# Supplementary Note: Mutations in a Three-Helix Minibinder Against a Cyanobacterial NADH Dehydrogenase Domain

## Sequences and site

The target was a quinone-dependent NADH dehydrogenase from Cyanophyceae; the chain used may be one domain of it. The binder was an 88-residue minibinder.

Target sequence: MPKPIIEVDSPLREGDRRILVCQNTSCAAKQSAEILAKFQDEPLPSNCHAYPVGCQGQCSVAPTVRIVPDETWYCRLTPEDTSAICDALREDTVVEEKLNPRIHRYSHY

Starting binder sequence: SRRRRFILDIREPFMLFMSDLMSDTGLTPSQISPSNFKIFLDRMRYLQRKHGLISPSDVDEFARIVNNAELSGREKFNSLMRFFRRIA

Backbone model:
Amino acid sequence: MPKPIIEVDSPLREGDRRILVCQNTSCAAKQSAEILAKFQDEPLPSNCHAYPVGCQGQCSVAPTVRIVPDETWYCRLTPEDTSAICDALREDTVVEEKLNPRIHRYSHY
Amino acid sequence: SRRRRFILDIREPFMLFMSDLMSDTGLTPSQISPSNFKIFLDRMRYLQRKHGLISPSDVDEFARIVNNAELSGREKFNSLMRFFRRIA
């Protein structure tokens, strides 16, 4: 059963992060509901919470996770990737091999 | 120039973002909401802060178009495409 799609429209408080797990058509077809559930079960930093969201405009590289305000975008995730991403959040780093290369392409500038 | 190349490297992902957004939701350009455009506005703000090759005033103009309640989604898209042409 697909999870409801909820837009997070409350202001982001200073220091807070949101893990936005896309639940739209292409992501839902590839276990994005399980990905969301795994993030919600993880012991995350107190300022970091996971939410379902609608389409983030990256459906051809589903499933998508976007972390705000960082603008860290992950793509082609599996539920098994969530543990490493949560570790990275706790350590203020990224899981380089899962970054969306369409968005994280400007390192040469 | 390095700035011009950077702006051109943003324009193509903007078009891909719009294309993917419409294809996955079934929305027409006119049905795209301000919250959808805000996804890319957030990316513009991120890129401005991280790289500095687009100016705060460029990002402010992008935001003005996105936030203009008088424009339909199609009008916003067309205005943003003109915006990228202007600043490149």
């Amino acid at each position: 059963m697909p999870k409801p799609i909820i837009e997070v429209d409350s202001p982001l408080r200073e220091g807070d992060r949101r893990i936005l797990v896309c639940q739209n058509t292409s992501c839902a077809a590839k276990q994005s509901a399980e990905i969301l559930a795994k993030f919600q079960d993880e012991p995350l930093p107190s300022n970091c919470h996971a939410y379902p969201v609608g389409c983030q405009g990256q459906c051809s590289v589903a499933p998508t996770v976007r972390i705000v305000p960082d603008e860290t975008w992950y793509c082609r995730l599996t539920p098994e990737d969530t543990s490493a991403i949560c570790d990275a959040l706790r350590e203020d780093t990224v899981v380089e091999e899962k970054l969306n290369p369409r968005i994280h392409r400007y390192s040469h500038y | 120039s390095r700035r011009r190349r950077f702006i051109l490297d943003i324009r193509e992902p903007f078009m891909l973002f719009m294309s993917d957004l419409m294809s996955d939701t079934g929305l027409t350009p006119s049905q795209i909401s301000p919250s959808n455009f805000k996804i890319f506005l957030d990316r513009m703000r991120y890129l401005q802060r991280k790289h500095g090759l687009i100016s705060p005033s460029d990002v402010d103009e992008f935001a003005r178009i996105v936030n203009n309640a008088e424009l339909s989604g199609r009008e916003k898209f067309n205005s943003l495409m003109r915006f990228f042409r202007r600043i490149a």

All structures and outcomes described here were computed, not measured: each effect rests on how a structure prediction model rated the interface.

The binder met the target mainly through its first two helices. At the start of helix 1, binder R2, F6, D9 and I10 lay against target Y106 and Y109. Further along, binder F17, D20, L21, D24 and T25 ran over the target loop C55–S60 and reached target N24 and S26. Binder D20 also formed a salt bridge with target R102. On helix 2, binder I39 packed against target Q56 and W73, D42 paired with target R66, R43 touched target I103, and Y46 lay on target E71. Binder L47 and H51 covered target Y106. Each step below altered the best design so far.

## Helix 1 and the target's terminal tyrosines

The first step combined R2Q/D24N. The pair is predicted to bind far worse than the starting design, which was kept. Binder R2 had packed on target Y109, while D24 had hydrogen-bonded to target N24 and S26. The model no longer placed the variant reliably, so its new contacts are unknown. Asparagine is close to aspartate in size but lacks its charge, which may have mattered; the pair leaves the two effects unseparated.

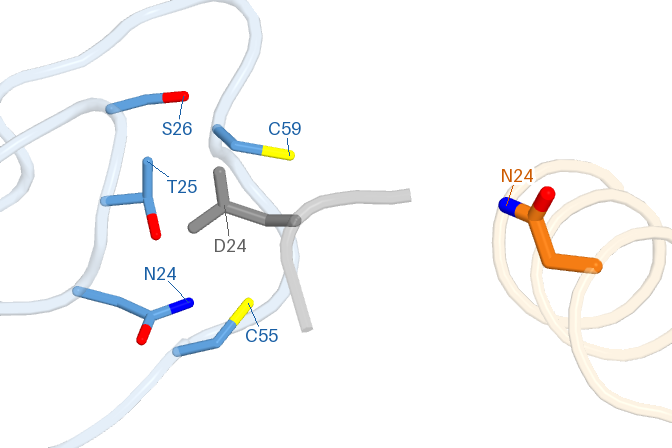
Close-up of D24N laid onto the earlier design's pose, with the old side chain gray, the new one orange and target residues N24, T25, S26, C55 and C59 blue. These views use one predicted model apiece and draw its polar contacts as dashes; the text follows the consensus of the predictions, so the two can differ.

Step two was D20N/H51S, and its modelled interaction was far weaker; the starting design stayed in place. Binder D20 had bridged to target R102 and hydrogen-bonded to target S60, while H51 had packed on target Y106. No trustworthy placement came back. A likely contributor is the lost negative charge opposite R102, though H51S changed at the same time.

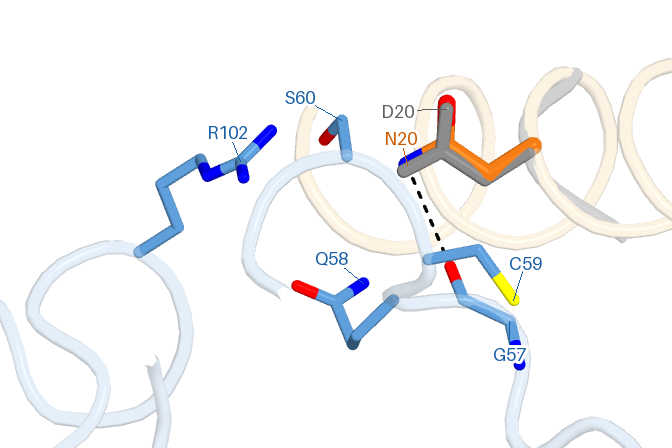
Close-up of D20N with target residues G57, Q58, C59, S60 and R102.

Step three brought together D9F/I10T/H51R. It scored far below the starting design and was dropped. Binder D9 had hydrogen-bonded to target Y109 through its side chain, and I10 and H51 had both packed on target Y106. The variant's own contacts could not be read with any certainty. Phenylalanine cannot replace the hydrogen bond of D9, which may be part of the reason.

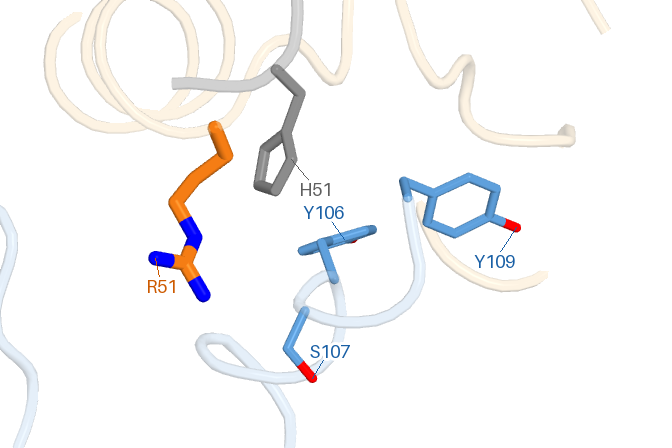
Close-up of H51R laid onto the earlier design's pose, with target residues Y106, S107 and Y109.

In step four the mutations were F6M/Y46K/H51V. This variant is expected to be a much weaker binder, and the starting design was retained. Binder F6 had packed between target Y106 and Y109, Y46 on target E71, and H51 on target Y106. Again the predicted complex was too uncertain to show what replaced them. All three mutations removed an aromatic ring, a plausible shared cause, but none was tested alone here.

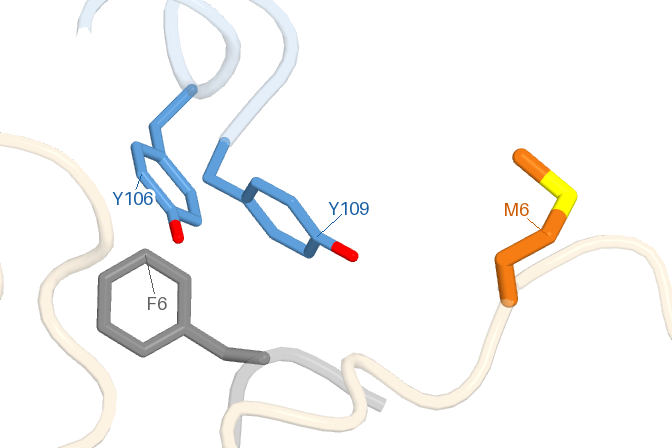
Close-up of F6M laid onto the earlier design's pose, with target residues Y106 and Y109.

Step five tried R2Y/L16I/Y46H, and the outcome was another large predicted loss, so nothing was carried forward. Binder R2 had rested on target Y109, L16 had only grazed target G57, and Y46 had packed on target E71. Tyrosine at position 2 might have been thought a fair partner for Y109. The old contacts do not say which mutation did the harm.

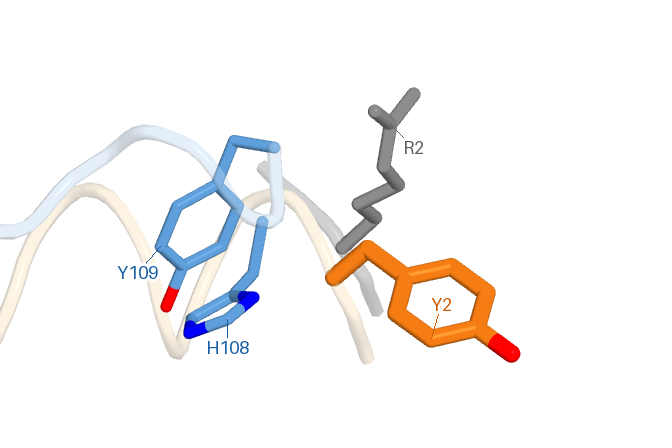
Close-up of R2Y laid onto the earlier design's pose, with target residues H108 and Y109.

## Helix 2 and the loop that follows it

Step six paired S35N/H51V. It is predicted to bind far worse than the starting design, which remained the reference. Binder S35, early in helix 2, had little more than a glancing contact with target E7, whereas H51, near the helix's end, had packed on target Y106. Valine has no aromatic ring to offer that tyrosine, and neither did the serine or arginine tried there earlier. This is suggestive only, since H51 never changed alone.

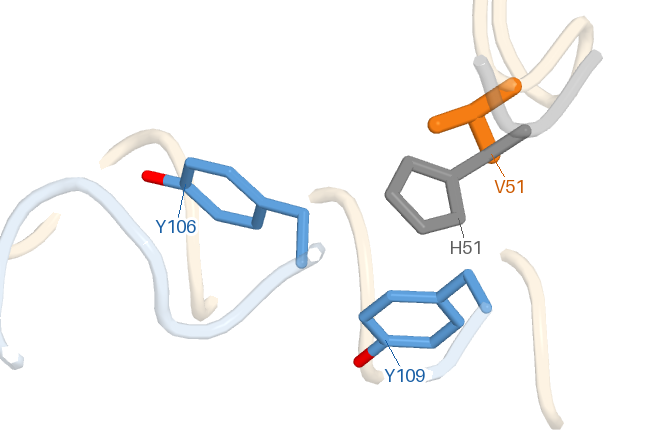
Close-up of H51V with target residues Y106 and Y109.

Step seven was F17Y/I39Y, which scored far below the starting design and was set aside. Binder F17 had packed on target G57, and I39 on target Q56 and W73. Both mutations added a polar hydroxyl to a side chain that had served by packing, which may have suited these spots poorly. The model gave no dependable view of the new arrangement.

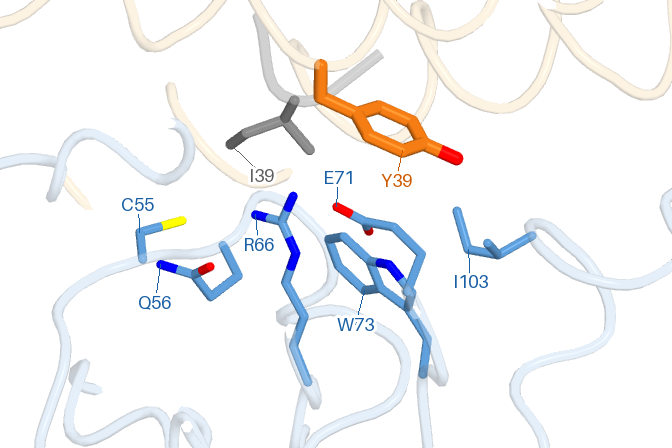
Close-up of I39Y with target residues C55, Q56, R66, E71, W73 and I103.

Step eight made one mutation, G52S, in the loop after helix 2. The modelled interaction became far weaker, and the starting design was kept. Binder G52 had no lasting contact with the target, so contacts cannot explain the loss. Glycine allows backbone shapes that serine does not, and the loop may depend on that freedom.

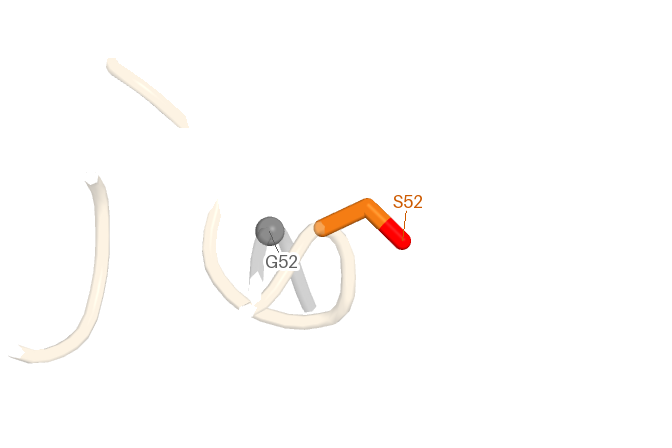
Close-up of G52S, where no target residue is close enough to be drawn.

Step nine was also a single mutation, Y46I. It is expected to be a far weaker binder, and the starting design stood. Because nothing else changed, the predicted loss belongs to this position. Binder Y46 had packed on target E71; isoleucine has neither its ring nor its hydroxyl. Lysine and histidine, tried here within larger sets, also lack tyrosine's phenol group.

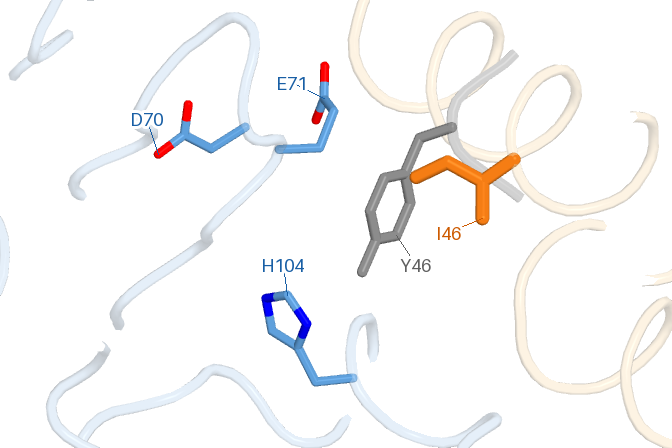
Close-up of Y46I laid onto the earlier design's pose, with target residues D70, E71 and H104.

## Facing the target's arginines

Step ten replaced a proline in helix 1: P13D. This variant is predicted to bind better than the starting design, and it became the best design so far. Binder P13 had only skimmed target R102, R105 and Y106. D13 formed a salt bridge with R105 and a hydrogen bond with Y106, a natural match of opposite charges. Nearby, the backbone of binder D9 gained a hydrogen bond to R105 and that of I10 gained one to Y106, while D20 lost its packing on target C59.

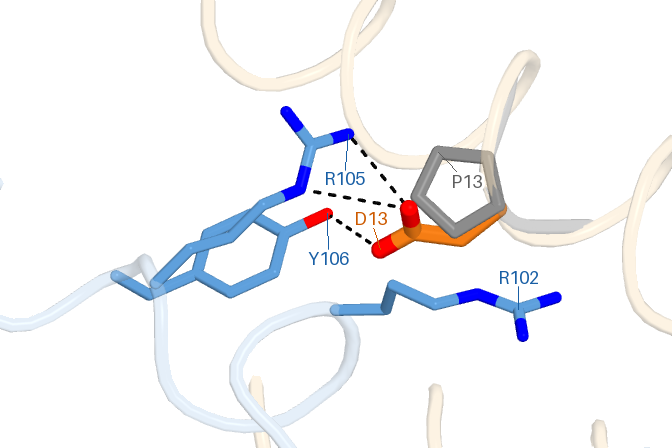
Close-up of P13D with target residues R102, R105 and Y106.

Step eleven joined E12R/R43I, and the modelled interaction grew stronger again; both mutations were carried forward. At position 12 a salt bridge with target R105 gave way to a positive charge near that same arginine, which looks unfavorable. At position 43, arginine had packed on target I103 and hydrogen-bonded to its backbone; isoleucine packed on both I103 and W73. That greasier contact may have outweighed the cost at position 12, but the two were not separated.

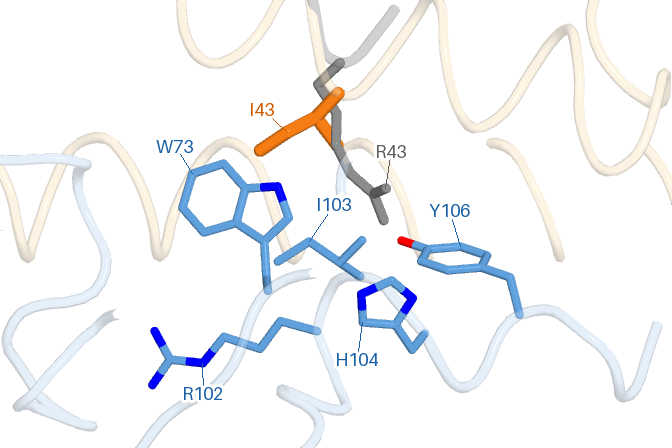
Close-up of R43I with target residues W73, R102, I103, H104 and Y106.

Step twelve was I10V/L16D/D42V. It scored far below the best design so far, which was left unchanged. Binder V10 kept both its packing and its backbone hydrogen bond to target Y106. D16 lost the packing that L16 had made on target R102, and V42 gave up the salt bridge with target R66, packing on target E71 instead. The lost charge pair is one likely contributor.

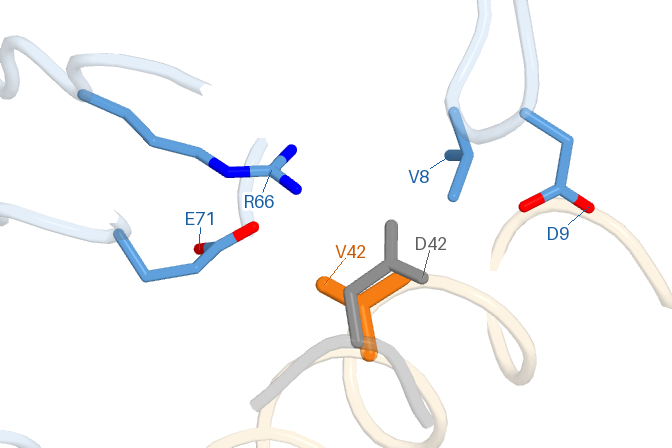
Close-up of D42V with target residues V8, D9, R66 and E71.

## Helix 1 over the C55–S60 loop

Step thirteen tested F6I/F17T and is predicted to bind far worse than the best design so far, so it was rejected. Binder I6 still packed on target Y106 and Y109. T17 kept its contact with target G57 and gained a hydrogen bond to target Q58, but lost the packing on target Q56. A small, polar side chain probably fills this spot less well, though F6I may have contributed.

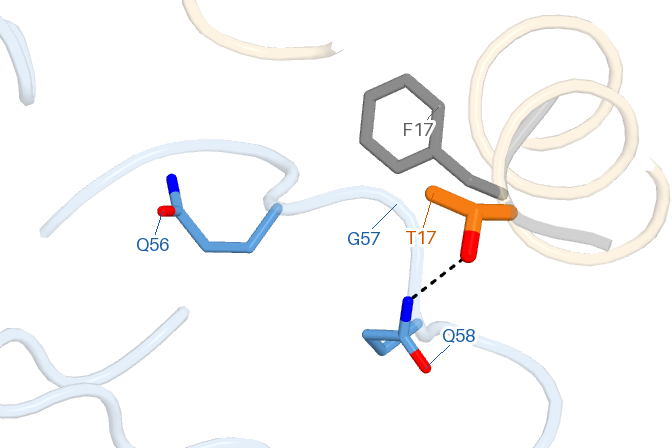
Close-up of F17T with target residues Q56, G57 and Q58.

Step fourteen changed the same position alone: F17R. The modelled interaction was again far weaker, and the best design so far held its place. Binder R17 hydrogen-bonded to the backbone of target Q56 and packed on Q58, while the phenylalanine's packing on Q56 and G57 disappeared. Binder D20 also lost packing on G57 and Q58. The new polar contact apparently did not repay the lost hydrophobic one.

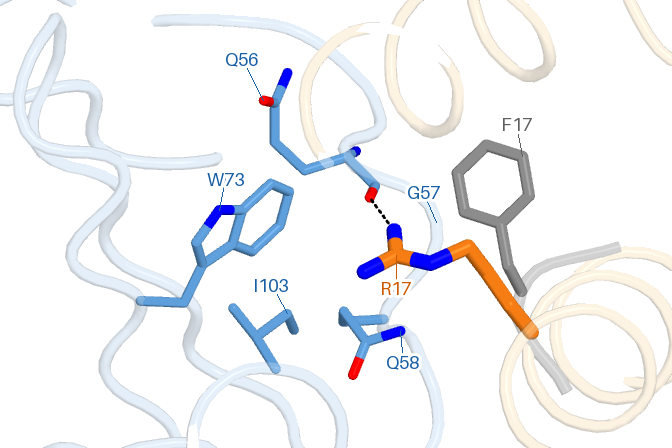
Close-up of F17R with target residues Q56, G57, Q58, W73 and I103.

## From target N24 to Y106

Step fifteen combined D9Y/D24N/L47V. It is expected to be a far weaker binder, and the best design so far was kept. Binder Y9 packed on target Y109 but lost D9's hydrogen bonds to Y106 and Y109. N24 of the binder kept some hydrogen bonds to target N24 and S26, but not the one to the backbone of T25. V47, shorter than leucine, no longer reached target Y106. Several losses coincided, so none can be singled out.

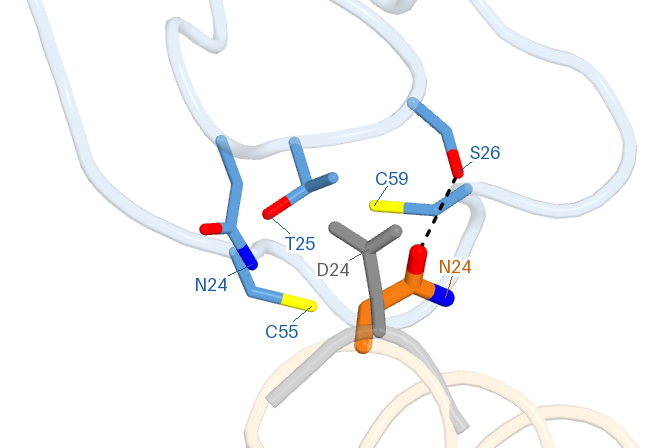
Close-up of D24N with target residues N24, T25, S26, C55 and C59.

Step sixteen was N36Q/L47I/P56L. This set scored above the best design so far and replaced it. Binder positions 36 and 56 had no steady target contact before or after, and I47 packed on target Y106 just as L47 had. The only listed change was that binder R5 lost its packing on target Y109. The contacts therefore do not explain the gain.

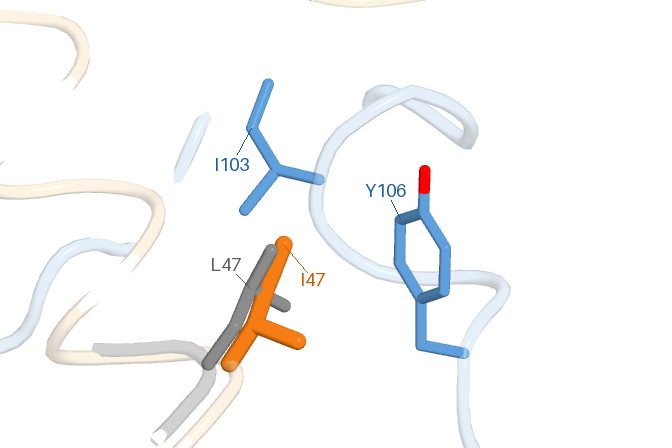
Close-up of L47I with target residues I103 and Y106.

Step seventeen introduced R5A/D24T/D42T. It is predicted to bind worse, a plain loss rather than a large one, and was not adopted. Binder A5 grazed target Y109 much as R5 had. T24 lost D24's hydrogen bonds to target N24, T25 and S26, and T42 lost the salt bridge with target R66. Removing two negative charges together probably hurt, but their shares are unknown.

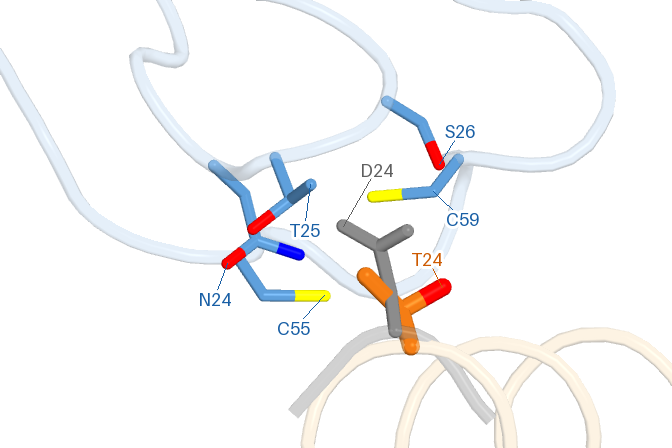
Close-up of D24T with target residues N24, T25, S26, C55 and C59.

## The best design

The best design overall was the one from step sixteen, carrying P13D, E12R/R43I and N36Q/L47I/P56L. It is predicted to bind far better than the starting design, and its modelled interface is confident.

Final binder sequence: SRRRRFILDIRRDFMLFMSDLMSDTGLTPSQISPSQFKIFLDIMRYIQRKHGLISLSDVDEFARIVNNAELSGREKFNSLMRFFRRIA

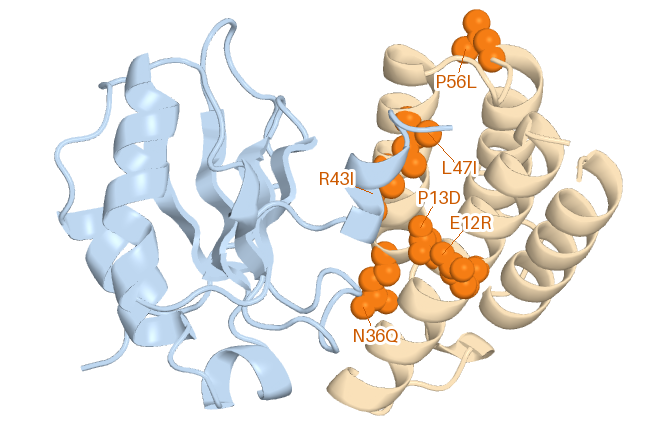
The whole final complex, with the target pale blue, the binder pale orange and the side chains that differ from the start shown as orange spheres.

## What this target wants from a binder

The predictions favor negative charge on helix 1 where the target presents arginines. D13 opposite target R105 has the clearest support, because P13D was tested alone. D20 opposite target R102 fits the same pattern, as does D42 opposite target R66 on helix 2, but both were changed only alongside other residues. D9 and D24 appear worth keeping for their hydrogen bonds to the target's terminal tyrosines and to N24–S26, with the same reservation.

Over the C55–S60 loop, the predictions favor phenylalanine at position 17: arginine alone was far worse, and sets containing tyrosine or threonine also fell far short. On helix 2, tyrosine at 46 is favored over isoleucine, and a hydrophobic residue at 43 seems to suit target W73 and I103. Target Y106 appears to accept leucine or isoleucine at 47, while aromatic residues at 6 and 51 look prudent, though not proven singly.

What to avoid, on this evidence, is trading packed hydrophobic side chains for polar ones, neutralizing the paired aspartates, or disturbing G52, which matters in the model without touching the target.